Design review of an antibody Fv against a bacterial winged helix-turn-helix regulator

The starting design was an antibody Fv that sat against a bacterial winged helix-turn-helix transcriptional regulator, mostly through its heavy-chain loops. All structures here were predicted, and effects on binding were computed from them rather than measured. Residues are numbered sequentially along each chain, not by an antibody scheme.

Target sequence: MDKNEVANIFKALGDKSRLEIISLLKEQEKCACKLLEQLNISQSTLSHHMKILADAKLIHVKKEGRWMHYSLNHELFDRLSDIAKSI

Starting design: VH: QVQLVESGPEMRKPGESLKISCKTSGYDFTSYSIAWVRQLPGKGLQWMGIILPLISDTRYHPSVQGHVTMSTDSSLTTAYLQWSSLKASDTGIYYCARVDSTGPAYYVLDSWGQGTLVTVSS VL: DIQLTQSPDSLAVSLGERATINCKSSQSLRYGNSNRYRLAWYQHKSGQPPKLLFFWGSNRASGVSDRFSGSGSGTDFTLTIDNLQAEDVALYYCQHVYSNQRNFGQGTKLEIK

The two are predicted to dock like this:
């Protein structure tokens, strides 16, 4: 198990705003515009959080038209409890 | 284009070792799990297990746990399936497949290798 | 451990007719409180790798003909092929993706009568 990558995953999850973003993405992909409507944060703050989540591979990022679209890496989330047990 | 290309057919005797490969291209290798699925003679598709290259996390089906080893080399974007000691009952076709994690079908096997025939006989 | 049982094991259907394949799970495949089910269907033709047909129980994969439909809920799922064509001769599998043991059903062989 690559503990540097595991540490990056847990660091990315260790933030209230990022946990809220994850909860919003749980059922479906959302554009940046929709996330800004649902959250009380600036666009620059959202971009910062999404970079941290993307670098940890917790989300996928896709540009469609003028908007960034974000989806969960559900396979990684389905493994999190087992990852924690295997440290 | 997402592509998985498996190594060629193998012939072995019981007790011999074998390592087969699944070379991937066209996507971010570390973000997607690779599954191995086999078809034994006269049988249907059998789930063997899954590996996530990002953290080298492996989950084996109990029927192959301790008998096979799954691994990856991220620099070569390649997944491997390995036996230290083959049995005649290992004869079959072995597929690698990518587990989708991006689209609406994020848990299915969306891209498959062509299959590797493994023949184990005296 | 979730088991999937397909029925029938094989069937022969005339060209232009309807083929029906059932898949029964030993426990519910419902995703949370949604109307989505962690079940997929695959077509496996001789000499080719398996091909995804349906996900979430009833959602058609890209490039799959309108003649195919997936339905069902809870533990009982159905793959239906209308207006059967010669190219539909294959093995058909359901697969659950509810747990770490992502087992396939035993398969159903479809032939032209």
């Amino acid at each position: 198990m690559d503990k540097n990558e595991v540490a990056n995953i847990f660091k990315a999850l260790g933030d209230k705003s990022r946990l809220e973003i994850i909860s919003l993405l749980k059922e479906q992909e959302k554009c940046a515009c929709k996330l800004l409507e649902q959250l009380n944060i600036s666009q620059s703050t959202l971009s910062h959080h999404m970079k941290i989540l993307a670098d940890a591979k917790l989300i996928h990022v896709k540009k469609e038209g003028r908007w960034m679209h974000y989806s969960l890496n559900h396979e990684l989330f389905d493994r999190l409890s087992d990852i924690a047990k295997s440290i | 284009q997402v592509q998985l290309v498996e190594s060629g057919p193998e012939m072995r005797k019981p007790g011999e070792s074998l390592k087969i490969s699944c070379k991937t291209s066209g996507y971010d290798f570390t973000s997607y799990s690779i599954a191995w699925v086999r078809q034994l003679p006269g049988k249907g598709l059998q789930w063997m297990g899954i590996i996530l290259p990002l953290i080298s996390d492996t989950r084996y089906h109990p029927s192959v746990q301790g008998h096979v080893t799954m691994s990856t080399d991220s620099s070569l974007t390649t997944a491997y399936l390995q036996w230290s000691s083959l049995k005649a009952s290992d004869t079959g076709i072995y597929y690698c497949a990518r587990v989708d994690s991006t689209g609406p079908a994020y848990y299915v096997l969306d891209s498959w290798g062509q299959g590797t025939l493994v023949t184990v006989s005296s | 451990d979730i088991q999937l049982t397909q029925s029938p094991d094989s069937l022969a259907v005339s060209l232009g007719e309807r083929a029906t394949i059932n898949c029964k799970s030993s426990q519910s495949l419902r995703y949370g409180n949604s109307n989505r089910y962690r079940l997929a269907w695959y077509q496996h033709k001789s000499g080719q790798p398996p091909k995804l047909l349906f996900f979430w129980g009833s959602n058609r994969a890209s490039g799959v003909s309108d003649r195919f439909s997936g339905s069902g809920s809870g533990t009982d799922f159905t793959l239906t092929i209308d207006n059967l064509q010669a190219e539909d001769v294959a093995l058909y599998y359901c697969q659950h993706v509810y747990s770490n043991q992502r087992n396939f059903g035993q398969g159903t062989k479809l032939e032209i009568k």

Heavy CDR-H1 met target Lys57, His60, Asn73 and Arg79. CDR-H2 lay against the target's N-terminal region and the helix bearing Arg79, Asp82 and Ile83, while CDR-H3 touched target His60 and His74. The light chain added salt bridges to target Glu75 and Asp78. Each mutant was compared with the parent sequence, the best design up to that point.

The first mutant carried light Ser58→Thr, at a CDR-L2 position without steady target contact. Predicted binding was essentially unchanged. Threonine made no lasting contact either, so its extra methyl group probably had nothing to act on.

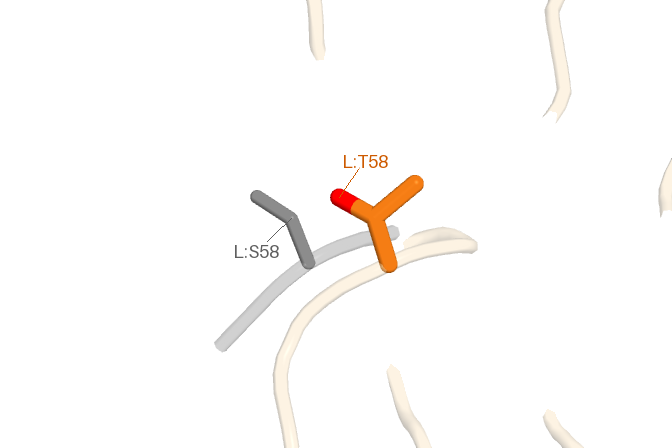
Light Ser58→Thr, with no target residue near enough to draw; close-ups show the old side chain in gray, the new in orange and target residues in blue. Throughout, dashed lines are the polar contacts of just the one model drawn; some don't hold up in repeat predictions, and the text doesn't count them.

Heavy Asp28→Glu lengthened a CDR-H1 side chain that formed a salt bridge with target Lys57. It was predicted to impair binding. The mutant could not be placed reliably on the target, so its contacts offered no explanation, though keeping the charge was apparently not enough.

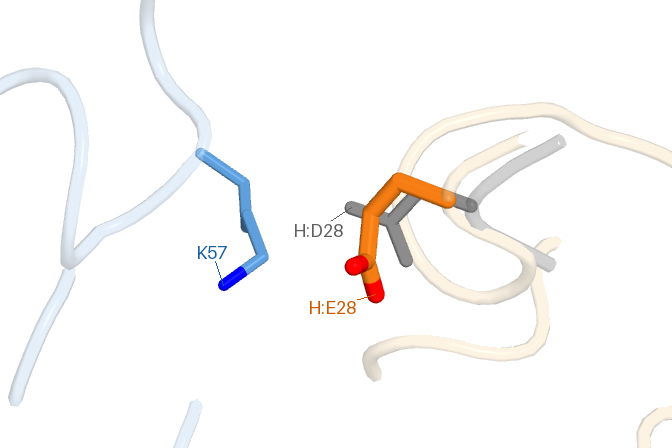
Heavy Asp28→Glu beside target Lys57.

Heavy Leu54→Ile was paired with light Tyr31→Asn. The CDR-H2 leucine rested on target Glu5 and Lys57, whereas the CDR-L1 tyrosine had no stable partner. The predicted effect was neutral. Isoleucine kept both contacts, as might be expected of a similar aliphatic residue, and asparagine found none.

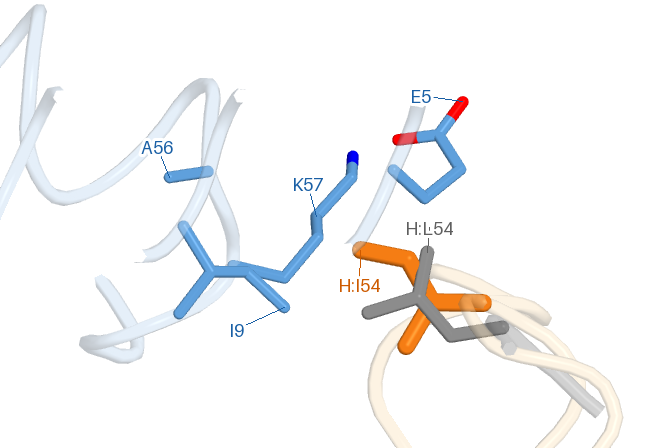
Heavy Leu54→Ile with target Glu5, Ile9, Ala56 and Lys57.

Heavy Asp57→Ser removed a CDR-H2 charge that held target Arg79 through a salt bridge, alongside a backbone hydrogen bond. This mutant was expected to be a stronger binder and became the parent sequence. Serine lay against Arg79 and hydrogen-bonded to target Asp82. Heavy Leu52 and Leu54 gained contact with target Leu76, while heavy Ile55 lost its hold on target Asp2, Glu5 and Val6. A small neutral residue may have suited a spot so close to acidic Asp82 and let the loop settle differently.

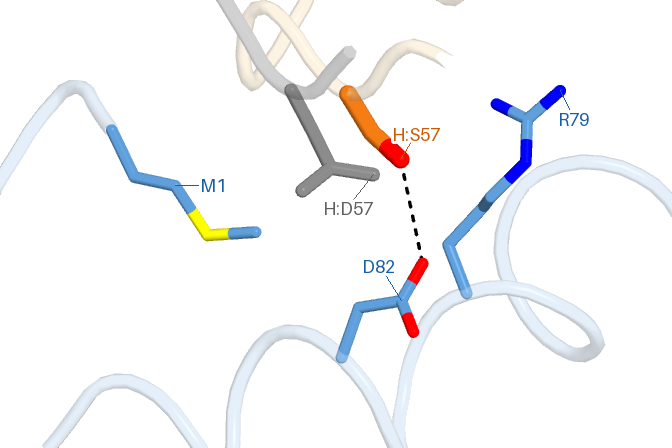
Heavy Asp57→Ser with target Met1, Arg79 and Asp82.

In CDR-H3, heavy Ser101→Thr altered a residue whose side chain and backbone both hydrogen-bonded to target His60. The mutation was expected to hurt. Threonine retained a bond to His60 and pressed against target Asn73 and Glu75, but the backbone bond disappeared. Its branched side chain may have displaced the loop.

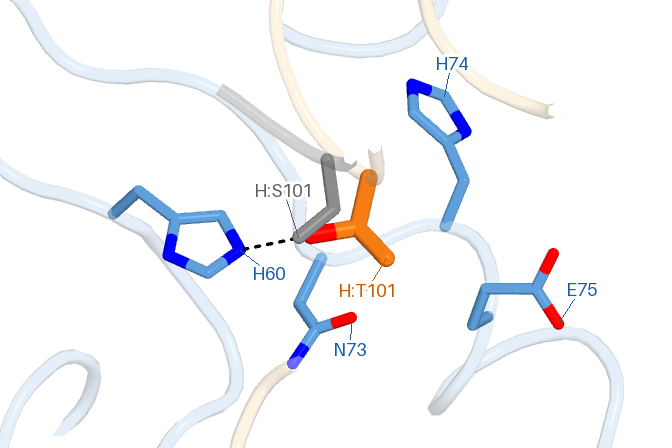
Heavy Ser101→Thr among target His60, Asn73, His74 and Glu75.

Heavy Gly103→Ser added a side chain where CDR-H3 only grazed target Glu29 and Ser71. The predicted effect was strongly positive, and the mutation was carried forward. The new serine merely brushed target His74, but heavy Ser101 now packed against His74 and hydrogen-bonded to the backbones of His74 and target Glu75. Heavy Ser33 and Ser57 gave up hydrogen bonds. The benefit was probably indirect, with a residue less flexible than glycine favoring a better-fitting loop shape.

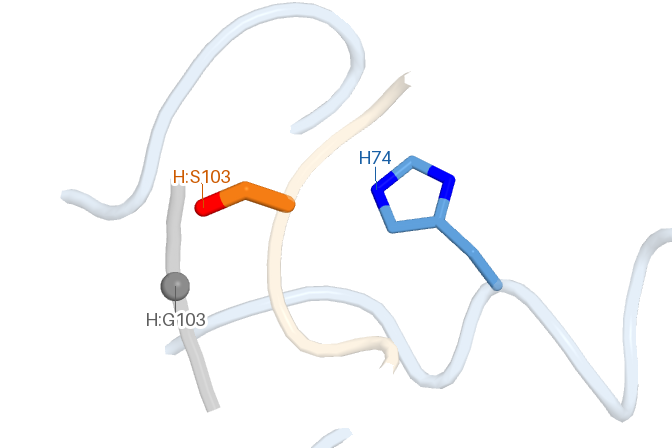
Heavy Gly103→Ser near target His74, with the old binder laid onto the new pose.

Heavy Ser33→Gly and light Arg102→His changed two partners of target Glu75, which the serine touched and the arginine held in a salt bridge. Together they were predicted to impair binding severely. Neither replacement kept a steady target contact, and heavy Ser101 and Tyr107 lost their packing against target His74. Leaving the glutamate without its countercharge was a plausible cause, but the two mutations were not tested separately.

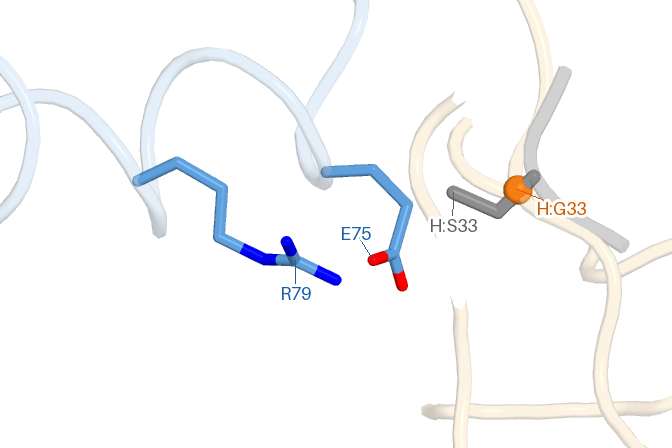
Heavy Ser33→Gly with target Glu75 and Arg79.

The next mutant combined heavy Ser31→Ala with heavy Ile55→Val. The serine bonded to target Asn73 through its backbone, and the isoleucine leaned on target Ile83. The pair was expected to help, and both mutations entered the parent sequence. Alanine preserved the backbone bond, which needed no hydroxyl, while valine kept Ile83 and also met target Met1. The smaller side chain may have fitted this hydrophobic patch better, although neither mutation could be credited alone.

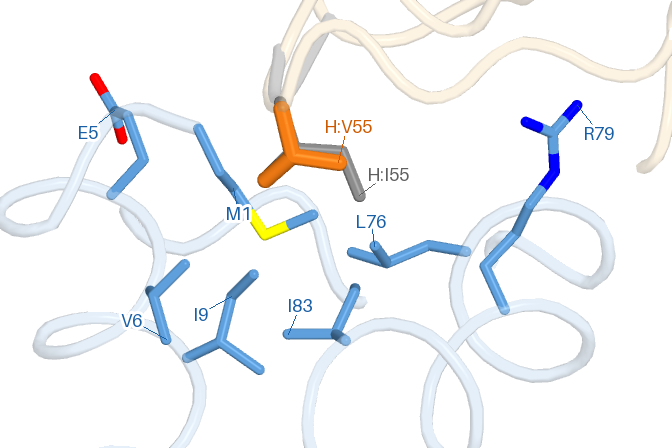
Heavy Ile55→Val amid target residues including Met1, Val6, Leu76 and Ile83.

Heavy Tyr32→Val replaced a CDR-H1 aromatic ring that lay against target His60. The mutant was expected to be a much weaker binder. Valine scarcely reached the histidine, and heavy Ser101 lost contacts with target Asn73, His74 and Glu75. A short branched side chain probably could not supply the broad face that a ring offers.

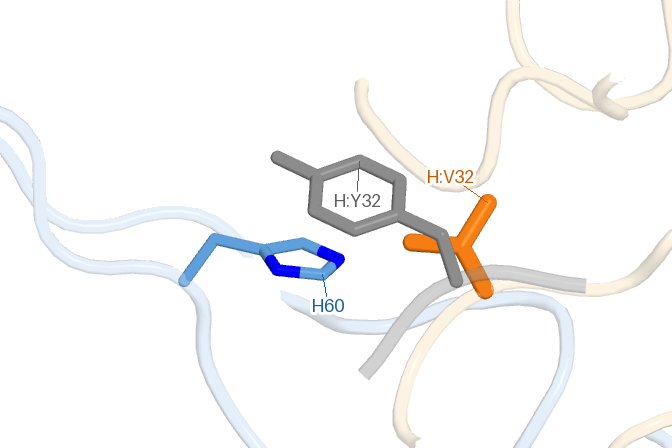
Heavy Tyr32→Val beside target His60.

Heavy Ile50→Val came with heavy Leu54→His. The isoleucine only skimmed target Glu75 and Arg79, while the leucine packed against target Glu5, Lys57 and Leu76. The predicted effect was negative. Valine remained marginal, and histidine hydrogen-bonded to the backbone of target Ala56 but no longer packed against Leu76. Heavy Val55 and Val99 also lost contacts. A polar ring may have suited the site poorly, though either mutation could have been responsible.

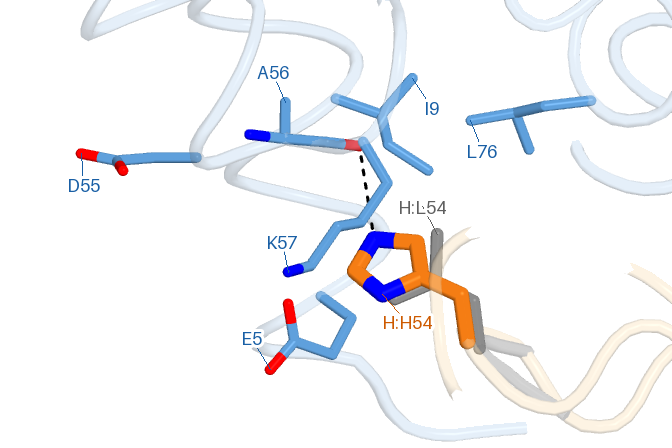
Heavy Leu54→His with target Glu5, Ala56, Lys57 and Leu76 among the surrounding residues.

Heavy Tyr32→Trp enlarged the ring resting on target His60. Binding was predicted to stay about the same. Tryptophan preserved that packing, although heavy Ser101 traded contacts with target His74 and Glu75 for a bond to His60. Set beside the valine result, this suggested that an aromatic face mattered more than which one.

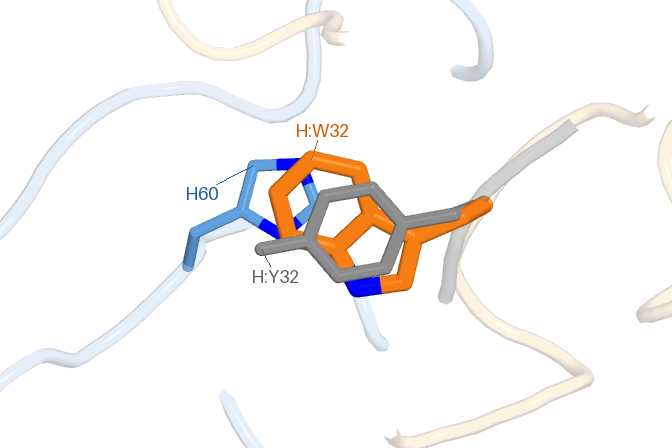
Heavy Tyr32→Trp beside target His60.

Heavy Ile50→Trp put a large ring where isoleucine had lightly touched target Glu75 and Arg79. This was expected to hurt. Tryptophan packed against both, but heavy Val99 and Ser101 lost contacts with Glu75, and Ser101 stopped packing against target His74. The added bulk may have crowded CDR-H3 out of position.

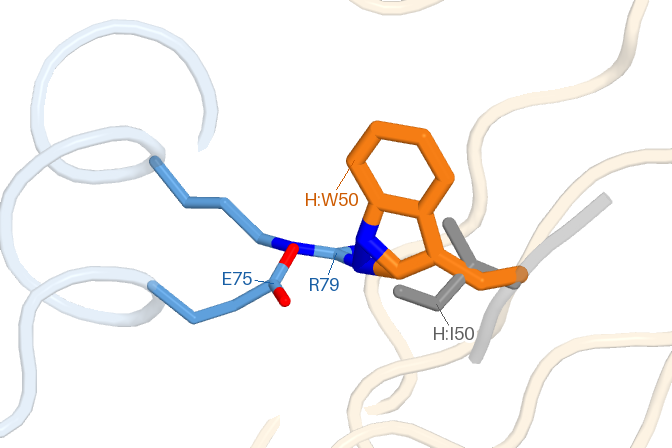
Heavy Ile50→Trp with target Glu75 and Arg79.

Heavy Leu54→Tyr was combined with light Arg36→Tyr. The leucine contacted target Glu5, Lys57 and Leu76, and the CDR-L1 arginine hydrogen-bonded to the backbone of target Glu27. The combination was predicted to impair binding. Heavy Tyr54 lost Leu76 but reached target Ile9 and Ala56, and bonded to target Asn8 and the Asp55 backbone. Light Tyr36 had no steady partner, and light Tyr31 also let go of Glu27. Losing that light-chain anchor may have outweighed the new contacts, but the two effects could not be separated.

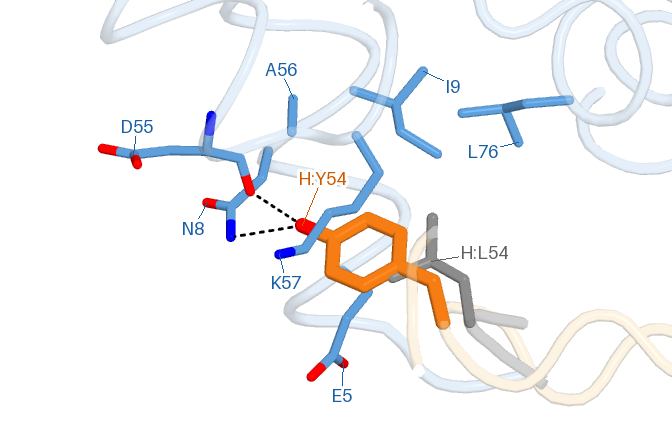
Heavy Leu54→Tyr with nearby target residues, including Asn8, Ile9, Asp55 and Leu76.

Heavy Leu54→Ile was also tried alone, replacing the leucine that packed against target Glu5, Lys57 and Leu76. It made little predicted difference. Isoleucine kept Glu5 and Lys57 but not Leu76, so loss of Leu76 alone was unlikely to explain the histidine and tyrosine mutants.

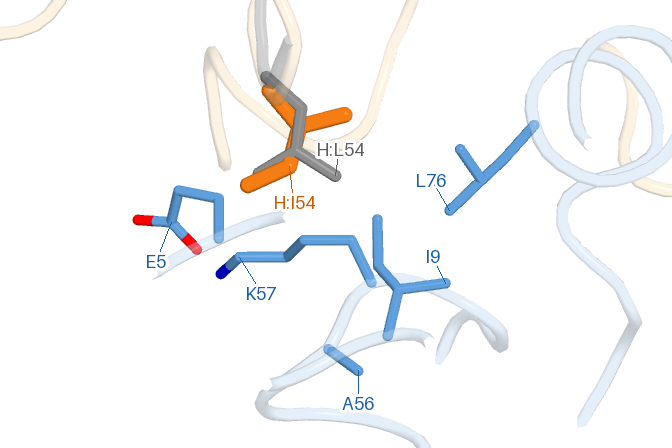
Heavy Leu54→Ile with target Glu5, Ile9, Ala56, Lys57 and Leu76.

Heavy Arg59→Asp reversed a CDR-H2 charge that sat near the like-charged target Arg79 and formed a salt bridge with target Asp82. The predicted effect was strongly negative. Aspartate hardly touched Arg79, the bridge was gone, and heavy Ser57 lost contacts with Arg79. The long cationic side chain probably gained more from Asp82 than it paid in repulsion.

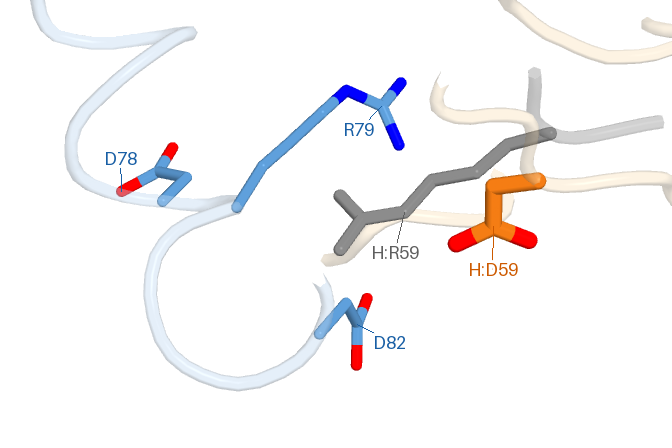
Heavy Arg59→Asp with target Asp78, Arg79 and Asp82.

The best design overall carried heavy Ser31→Ala, Ile55→Val, Asp57→Ser and Gly103→Ser, with the light chain unchanged. It was expected to be a much stronger binder than the start, and its interface was predicted with confidence.

Final design: VH: QVQLVESGPEMRKPGESLKISCKTSGYDFTAYSIAWVRQLPGKGLQWMGIILPLVSSTRYHPSVQGHVTMSTDSSLTTAYLQWSSLKASDTGIYYCARVDSTSPAYYVLDSWGQGTLVTVSS VL: DIQLTQSPDSLAVSLGERATINCKSSQSLRYGNSNRYRLAWYQHKSGQPPKLLFFWGSNRASGVSDRFSGSGSGTDFTLTIDNLQAEDVALYYCQHVYSNQRNFGQGTKLEIK

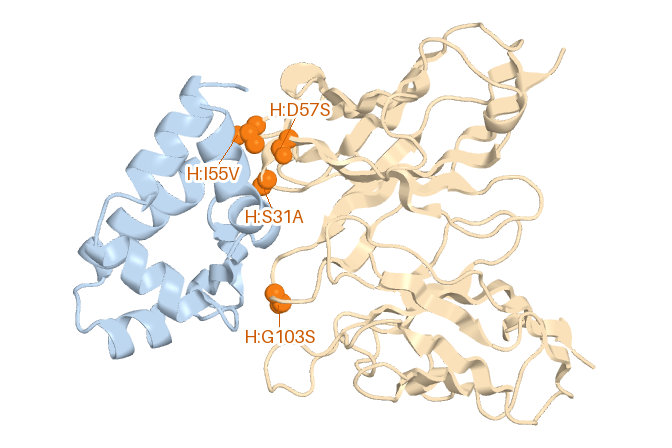
The whole final complex, with the target pale blue, the binder pale orange and side chains that differ from the start as orange spheres.

The predictions favored a binder centered on the target stretch from Asn73 to Ile83. There they preferred serine at heavy 101 and 103 in the loop meeting His74 and Glu75, serine at heavy 57 against Arg79, and arginine at heavy 59 for Asp82. Heavy Ser33 and light Arg102 were best kept at Glu75. Around this core, they favored heavy Asp28 for target Lys57, an aromatic residue at heavy 32 for target His60, leucine or isoleucine at heavy 54, and the pairing of heavy Ala31 with Val55. Light Tyr31 and Arg36 held target Glu27 in the final model. The predictions argued against extra bulk at heavy 50 or 101, a longer acid at heavy 28, valine at heavy 32 and an acid at heavy 59, and more tentatively against polar rings at heavy 54.